Side-chain edits in an antibody Fv against a RelE/StbE toxin

The target is a type II toxin-antitoxin system mRNA interferase toxin of the RelE/StbE family.

Target sequence (residues cited without a prefix): MNYKAQFSEEFLKIAKKLKEKDPELLKRLQSKVEEIIKQPEHYKPLRGQMKGLRRAHVGKFVIIFKVEEDTVKFVTFKHHNHAYK

Starting Fv (heavy chain H: and light chain L:, each numbered sequentially): VH: EVQLVESGGGLVQPGGSLRLSCAASGFTFSDYDMNWVRQAPGKGLEWVGEIEDEEDGGTTHYAESVKGRFTISRDDSKNSLYLQMNSLKTEDTAVYYCARGGNYNDFSSGGGSIDDPWGQGTTVTVSS VL: DIVMTQTPLSLSVTPGQPASISCKSSQSLLFLGFLTFLNWVLQKPGQSPQRLIYEVSNRASGVPDRFSGSGSGTDFTLKISRVEAEDVGVYYCMQALGGPTFGQGTKLEIK

Modelled complex:
Amino acid sequence: MNYKAQFSEEFLKIAKKLKEKDPELLKRLQSKVEEIIKQPEHYKPLRGQMKGLRRAHVGKFVIIFKVEEDTVKFVTFKHHNHAYK
Amino acid sequence: EVQLVESGGGLVQPGGSLRLSCAASGFTFSDYDMNWVRQAPGKGLEWVGEIEDEEDGGTTHYAESVKGRFTISRDDSKNSLYLQMNSLKTEDTAVYYCARGGNYNDFSSGGGSIDDPWGQGTTVTVSS
Amino acid sequence: DIVMTQTPLSLSVTPGQPASISCKSSQSLLFLGFLTFLNWVLQKPGQSPQRLIYEVSNRASGVPDRFSGSGSGTDFTLKISRVEAEDVGVYYCMQALGGPTFGQGTKLEIK
């Protein structure tokens, strides 16, 4: 199934800052986003307060996203120490 | 109805100061980035700067042409955006628009930093 | 800053005829491999600016489908399939990858 992608304003602000601060991480983020869009169900849903969200790792950072119908919605991208509330 | 209304424009001498206001209504002001854009007489649009929503700490960013001279602020309790202009130059003569930016709660396919609406503008004339 | 260059700067069109405006950016506006931060803004005579197209090809609410946007990377085009009298005004491309910058504007007139 071909998924559409949408991004929160928070996700976009974080990613744009990486263009200047850490372009290597931005490139890895881009690659992971492409992987997620191809097979978002490969990533198991989270439990508890994060119910309905999914995560994918990029080094020490995690992408938090959800899948609604045919759309992958990217919620945030944070250091793993801060990603879970 | 979503509205933005600018005020505070006027005639000022080079080197002077002026403070513009933008009153917002019809939406949750604190959730949005806000922008100032100007248009010199007979010229095109020029972005002046932005202030991020309060969730993102209210960080400001400025065009190089105004950095160090202009300060953007917001008062979310009054649904108001401000532009403090100091050390004004004749090149600052323009109609000044406020424009709504992004909402931190929204998802987009990459819509952009300046959205709708724009206000009707307030005129600043810097002349001796 | 990212420089946006529009051509032509002025365009005079007979009603019912097509119009095309080119916009080139000084660097790619592609982000994350599939987001492109290119917008079009219209300022009608005596009015404040309004958003016309966002992310290359998406029409803003209320914009007629005779307006279409296309392009990628550094090269973008706004097309009006059949110009109407209400389409007069100045069209700006704008990038939002960095601090926003606008093209010089293209004035559309009816001849």

All structures and binding outcomes here are computed predictions, and none has been measured.

The first variant combines H:p.Phe107Val and L:p.Gly33Thr. H:Phe107, in CDR-H3, lies against Gln6, Phe7, Ser8, Lys66, Lys73 and Val75, while L:Gly33, in CDR-L1, grazes Gln30. The pair is predicted to impair binding severely, so the start remains the running best. No reliable pose emerges. Valine may be too small to cover this mostly strand surface, but the threonine could also be responsible.

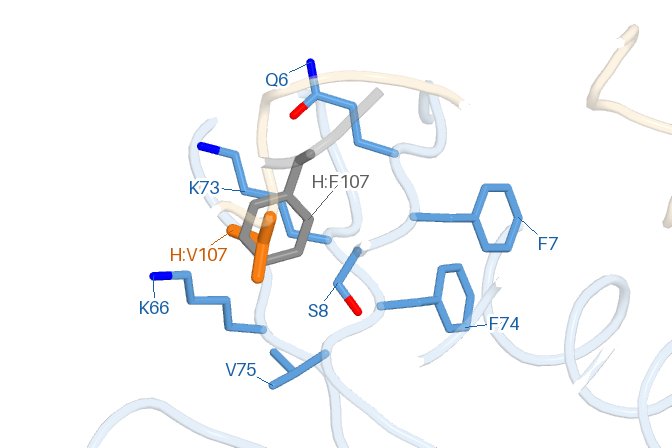
H:p.Phe107Val near Gln6, Phe7, Lys73 and Val75, with the old side chain gray, the new one orange and target residues blue. These views use one predicted model apiece and draw its polar contacts as dashes; the text counts only contacts that most of the models share.

Next comes L:p.Phe34Ile, in CDR-L1, where the phenylalanine rests on the helical residues Val33, Glu34 and Ile37. The result is a large predicted gain, and this variant becomes the running best. Isoleucine packs against Phe7 instead, which suggests that it fits between helix and strand more comfortably than a rigid ring.

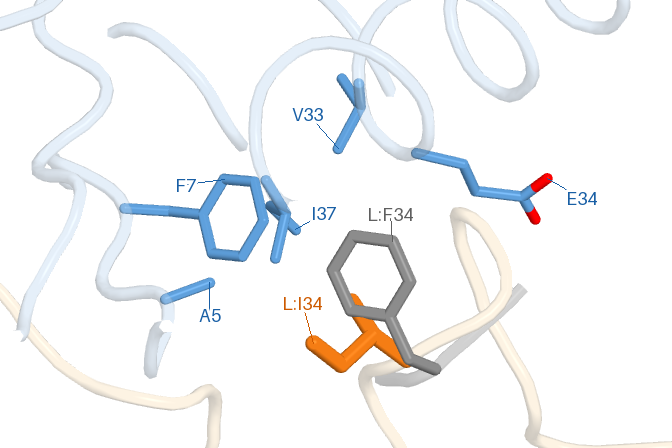
L:p.Phe34Ile beside Phe7, Val33, Glu34 and Ile37.

L:p.Ile34Arg replaces that isoleucine, and its contact with Phe7, with a long, charged side chain. Predicted binding is essentially unchanged, and isoleucine stays. Arginine forms a salt bridge with Glu34 and leans on Ile37, but H:Glu52 loses Lys13 and L:Leu32 loses Leu29. These changes may simply cancel.

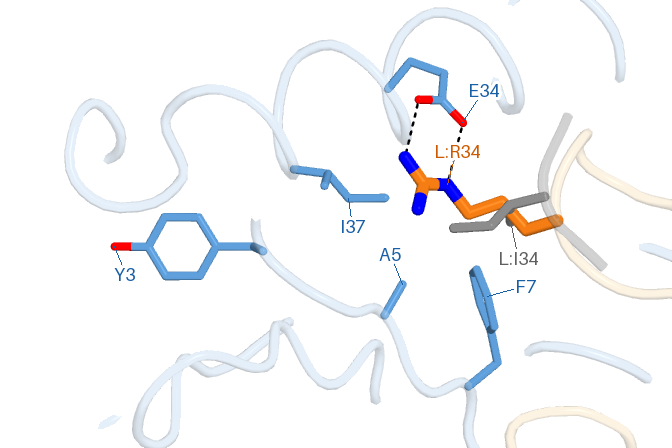
L:p.Ile34Arg with Phe7, Glu34 and Ile37.

L:p.Leu32Ile alters a CDR-L1 leucine that touches Phe7, Leu29 and Gln30. The variant is predicted to bind far more weakly and is set aside. Isoleucine keeps Phe7 and Gln30 but misses Leu29, while H:Phe107 picks up Phe74. The two side chains are equal in size, so branching nearer the backbone probably spoils the reach into this hydrophobic patch.

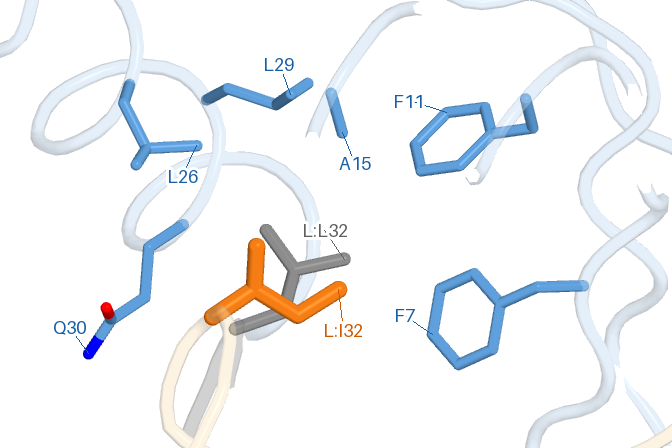
L:p.Leu32Ile among Phe7, Leu29 and Gln30.

H:p.Ser108Leu arrives with L:p.Phe31Ile. H:Ser108 makes a backbone-to-backbone hydrogen bond with Phe7, and L:Phe31 covers the helical residues Ala15, Lys16, Lys19 and Leu26. Together the edits are expected to reduce affinity sharply, and neither is kept. The binder cannot be placed with confidence. Crowding beside the hydrogen bond and loss of the broad ring are both plausible causes.

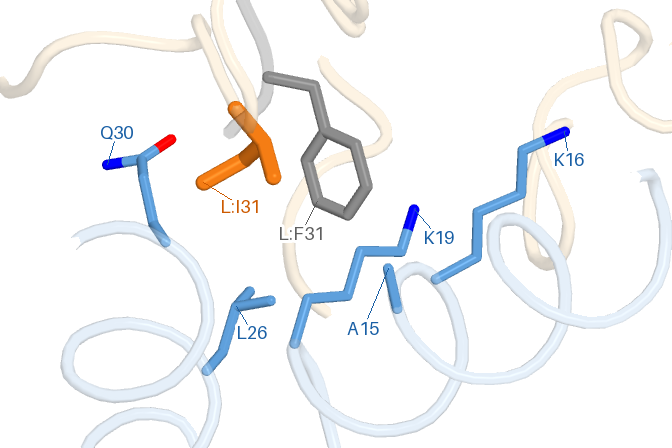
L:p.Phe31Ile near Ala15, Lys16, Lys19 and Leu26.

Another variant pairs H:p.Glu52Leu with L:p.Leu35Thr. The glutamate, in CDR-H2, lies against Lys13, and the leucine, in CDR-L1, against Phe7. The predicted loss is large, and the running best stands. Again there is no dependable pose. Removing an acid near a lysine could be costly, as could putting a small polar group against Phe7.

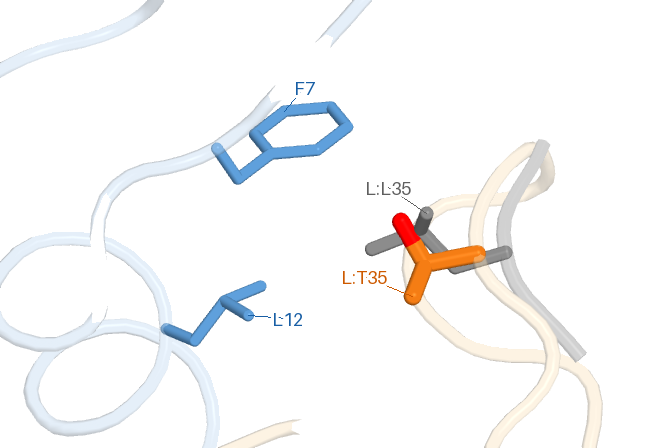
L:p.Leu35Thr with Phe7 and Leu12.

H:p.Tyr104Arg and L:p.Ile34Val change a CDR-H3 tyrosine that only brushes Glu9 and the isoleucine on Phe7. This variant is predicted to bind more tightly, and both edits enter the running best. Arginine packs against Glu10 and forms a salt bridge with it, valine touches Phe7 and Ile37, and L:Leu32 gains Phe11. Charge pairing is an attractive explanation, although this variant does not separate the edits.

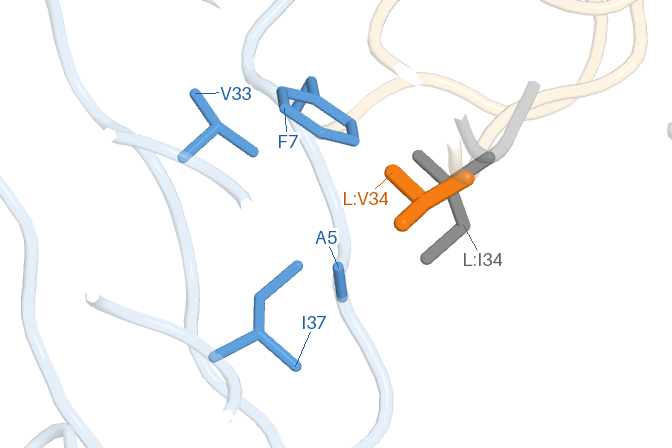
L:p.Ile34Val beside Ala5, Phe7, Val33 and Ile37.

H:p.Phe107Trp is tried with L:p.Phe37Leu. H:Phe107 still spans Gln6 to Ser8, Lys66, Lys73 and Val75, while L:Phe37, in CDR-L1, contacts Leu12 and Lys16. The pair is predicted to improve binding and is carried forward. Tryptophan keeps the same partners except Val75, and leucine only skims Lys16. Elsewhere, H:Glu52 forms a salt bridge with Lys17, H:Ser108 packs against Glu9 and L:Leu32 reaches Ala15. The benefit may come from the larger ring or from a resettling of the interface that either edit could cause.

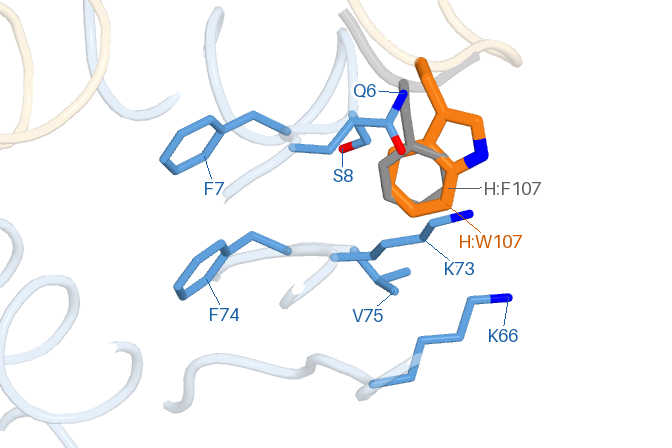
H:p.Phe107Trp with Gln6, Phe7, Ser8, Lys66 and Lys73.

H:p.Gly111Arg and L:p.Leu35Val follow. The CDR-H3 glycine hydrogen-bonds to Lys16 through its backbone, and the leucine sits on Phe7 and Leu12. The variant is expected to reduce affinity and is dropped. Arginine hardly reaches Glu9 and lacks the bond to Lys16. Both L:Val35 and H:Ser108 are out of contact with Leu12, and a new backbone bond between H:Arg104 and Glu10 apparently does not compensate.

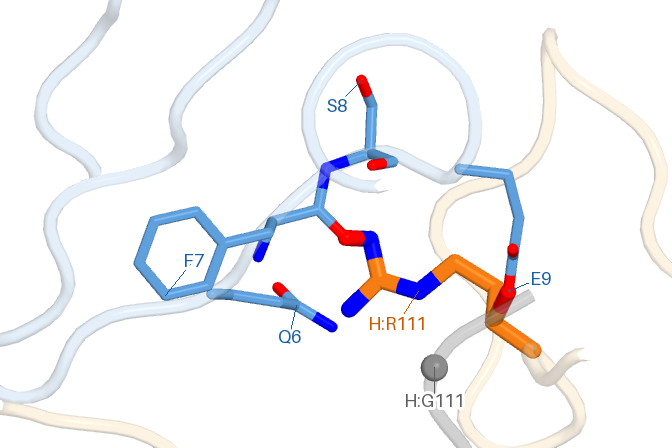
H:p.Gly111Arg near Gln6, Phe7, Ser8 and Glu9, with the old binder laid onto the new pose.

H:p.Ser108Arg is made alone. In the running best, this serine bonds to the Phe7 backbone, hydrogen-bonds to Glu9 and nestles against Glu9 and Leu12. The edit is predicted to impair binding greatly, so serine stays. Arginine retains the backbone bond and Leu12, and even forms a salt bridge with Glu9. However, H:Asp33 now lies near the like-charged Glu9, L:Phe31 loses Leu12 and Lys19, and L:Leu32 loses Gln30. The added bulk probably shifts the binder, costing more than the salt bridge returns.

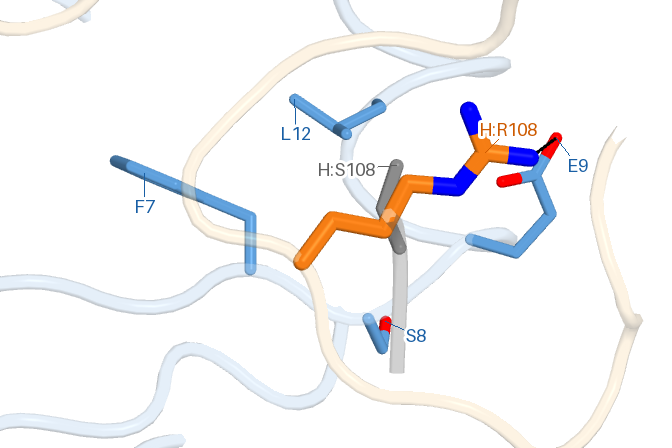
H:p.Ser108Arg beside Phe7, Ser8, Glu9 and Leu12.

H:p.Trp107Gln comes with L:p.Gly33Lys. The tryptophan covers Gln6 to Ser8, Lys66 and Lys73, whereas the glycine makes only glancing contact with Gln30 and Glu34. The outcome is a predicted loss, and the running best is unchanged. Lysine now packs along Gln30 and Glu34, but glutamine touches the target only lightly. Losing the ring's packing likely outweighs anything the lysine adds.

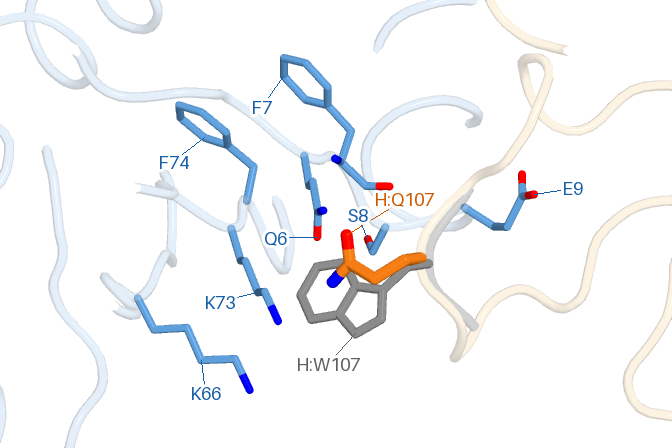
H:p.Trp107Gln near Gln6, Phe7, Ser8 and Lys73.

L:p.Val34Ile restores isoleucine where valine meets Phe7 and Ile37. Predicted affinity stays about level, and valine is retained. Isoleucine adds Ala5 to those contacts with no evident benefit. This hints that the earlier predicted gain owes more to H:p.Tyr104Arg than to valine, though the surrounding design has since changed.

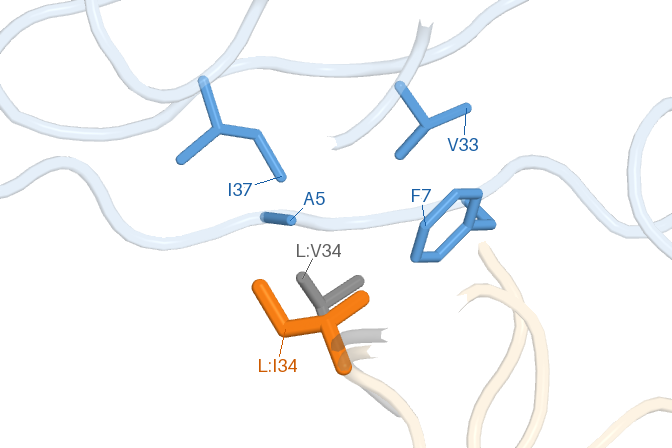
L:p.Val34Ile with Ala5, Phe7 and Ile37.

H:p.Trp107Asn and H:p.Gly112Asn both fall in CDR-H3, at the tryptophan lying across Gln6 to Ser8, Lys66 and Lys73, and at a glycine that grazes Glu9. The variant is predicted to bind much more weakly and is discarded. H:Asn107 scarcely touches the tryptophan's partners, and H:Asn112 packs against Glu9 as H:Ser108 ceases to. A short polar side chain again seems a poor substitute for the ring, although the second edit may contribute.

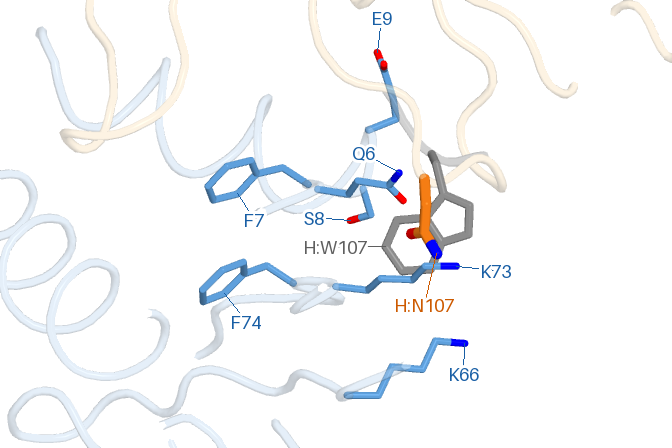
H:p.Trp107Asn among Gln6, Phe7, Ser8, Lys66 and Lys73.

H:p.Gly112Tyr is combined with L:p.Phe31Leu. The glycine sits at the edge of Glu9, while the phenylalanine spreads over Leu12, Ala15, Lys16, Lys19 and Leu26. The pair is expected to reduce affinity and is not adopted. Tyrosine finds no stable partner, and leucine holds only Ala15. H:Glu52 switches from Lys17 to Lys13, H:Asp106 loses its backbone bond to Glu9, and H:Asp33 approaches that acid. Poorer coverage of the helices is a likely cause, but tyrosine may also distort CDR-H3.

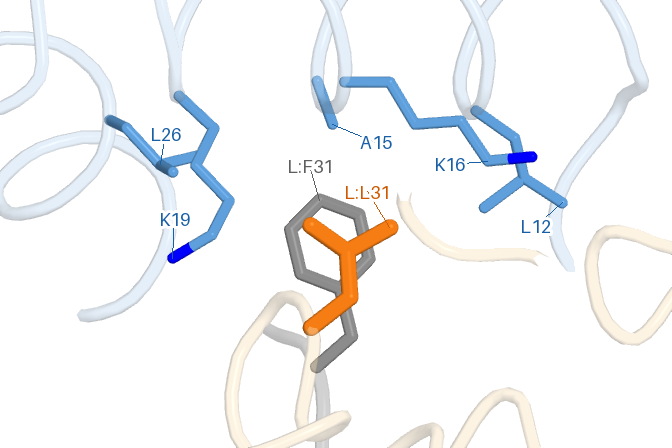
L:p.Phe31Leu with Leu12, Ala15, Lys16, Lys19 and Leu26.

H:p.Trp107Phe and L:p.Val34Arg revisit the tryptophan on Gln6 to Ser8, Lys66 and Lys73, and the valine on Phe7 and Ile37. They are predicted to impair binding, and neither is kept. Phenylalanine trades Lys66 for Val75, while arginine keeps valine's partners and adds a salt bridge with Glu34. Despite new CDR-H3 hydrogen bonds to Glu9 and Glu10, H:Ser108 loses its packing against Glu9 and Leu12, and L:Leu32 loses Leu29. Arginine's earlier neutrality points toward the smaller ring as the cause, without proving it.

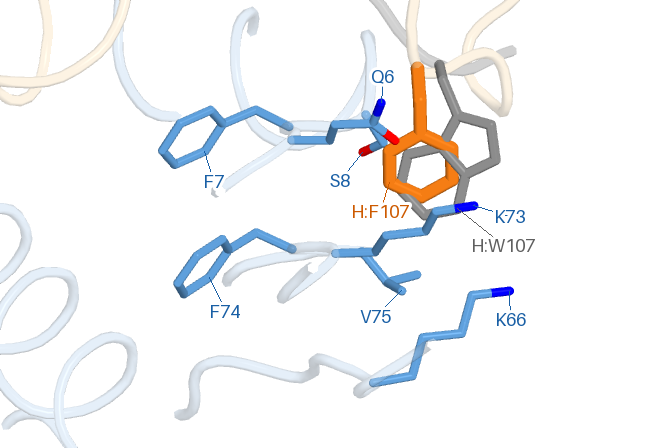
H:p.Trp107Phe beside Gln6, Phe7, Lys66, Lys73 and Val75.

The overall best design carries H:p.Tyr104Arg, H:p.Phe107Trp, L:p.Phe34Val and L:p.Phe37Leu. It is predicted to bind far more tightly than the start, and its interface is modelled with confidence.

Its sequence: VH: EVQLVESGGGLVQPGGSLRLSCAASGFTFSDYDMNWVRQAPGKGLEWVGEIEDEEDGGTTHYAESVKGRFTISRDDSKNSLYLQMNSLKTEDTAVYYCARGGNRNDWSSGGGSIDDPWGQGTTVTVSS VL: DIVMTQTPLSLSVTPGQPASISCKSSQSLLFLGVLTLLNWVLQKPGQSPQRLIYEVSNRASGVPDRFSGSGSGTDFTLKISRVEAEDVGVYYCMQALGGPTFGQGTKLEIK

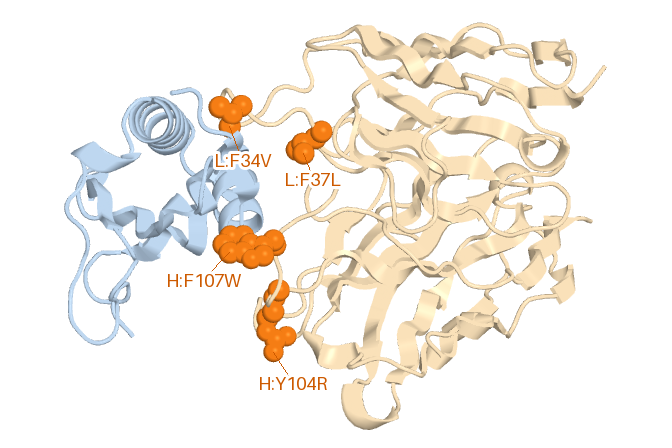
The whole final complex, with the target pale blue, the binder pale orange and side chains that differ from the start as orange spheres.

Against this target, the predictions favor a hydrophobic CDR-L1 fitted around Phe7 and the neighboring helices. That means a broad ring at L:Phe31, leucines at L:Leu32 and L:Leu35, and a compact side chain at L:Val34, where isoleucine serves about equally well. In CDR-H3 they favor a large aromatic at H:Trp107, a small residue at H:Ser108, and backbone hydrogen bonds from H:Asp106, H:Ser108 and H:Gly111 to Glu9, Phe7 and Lys16, respectively. The preferences at L:Leu32, L:Val34 and H:Ser108 have support from single edits, whereas the other side-chain preferences are inferred from pairs.

Around this core, H:Asp33, H:Asp53 and H:Asp56 pair with Lys13, and H:Glu52 pairs with Lys17. H:Arg104 may help near Glu10, although its salt bridge is not among the final model's main contacts. The predictions argue against small or polar replacements for H:Trp107, bulk at H:Ser108, phenylalanine in place of L:Val34, and beta-branched substitutes for L:Leu32 or L:Leu35. They also give no reason to add a salt bridge at the expense of existing packing.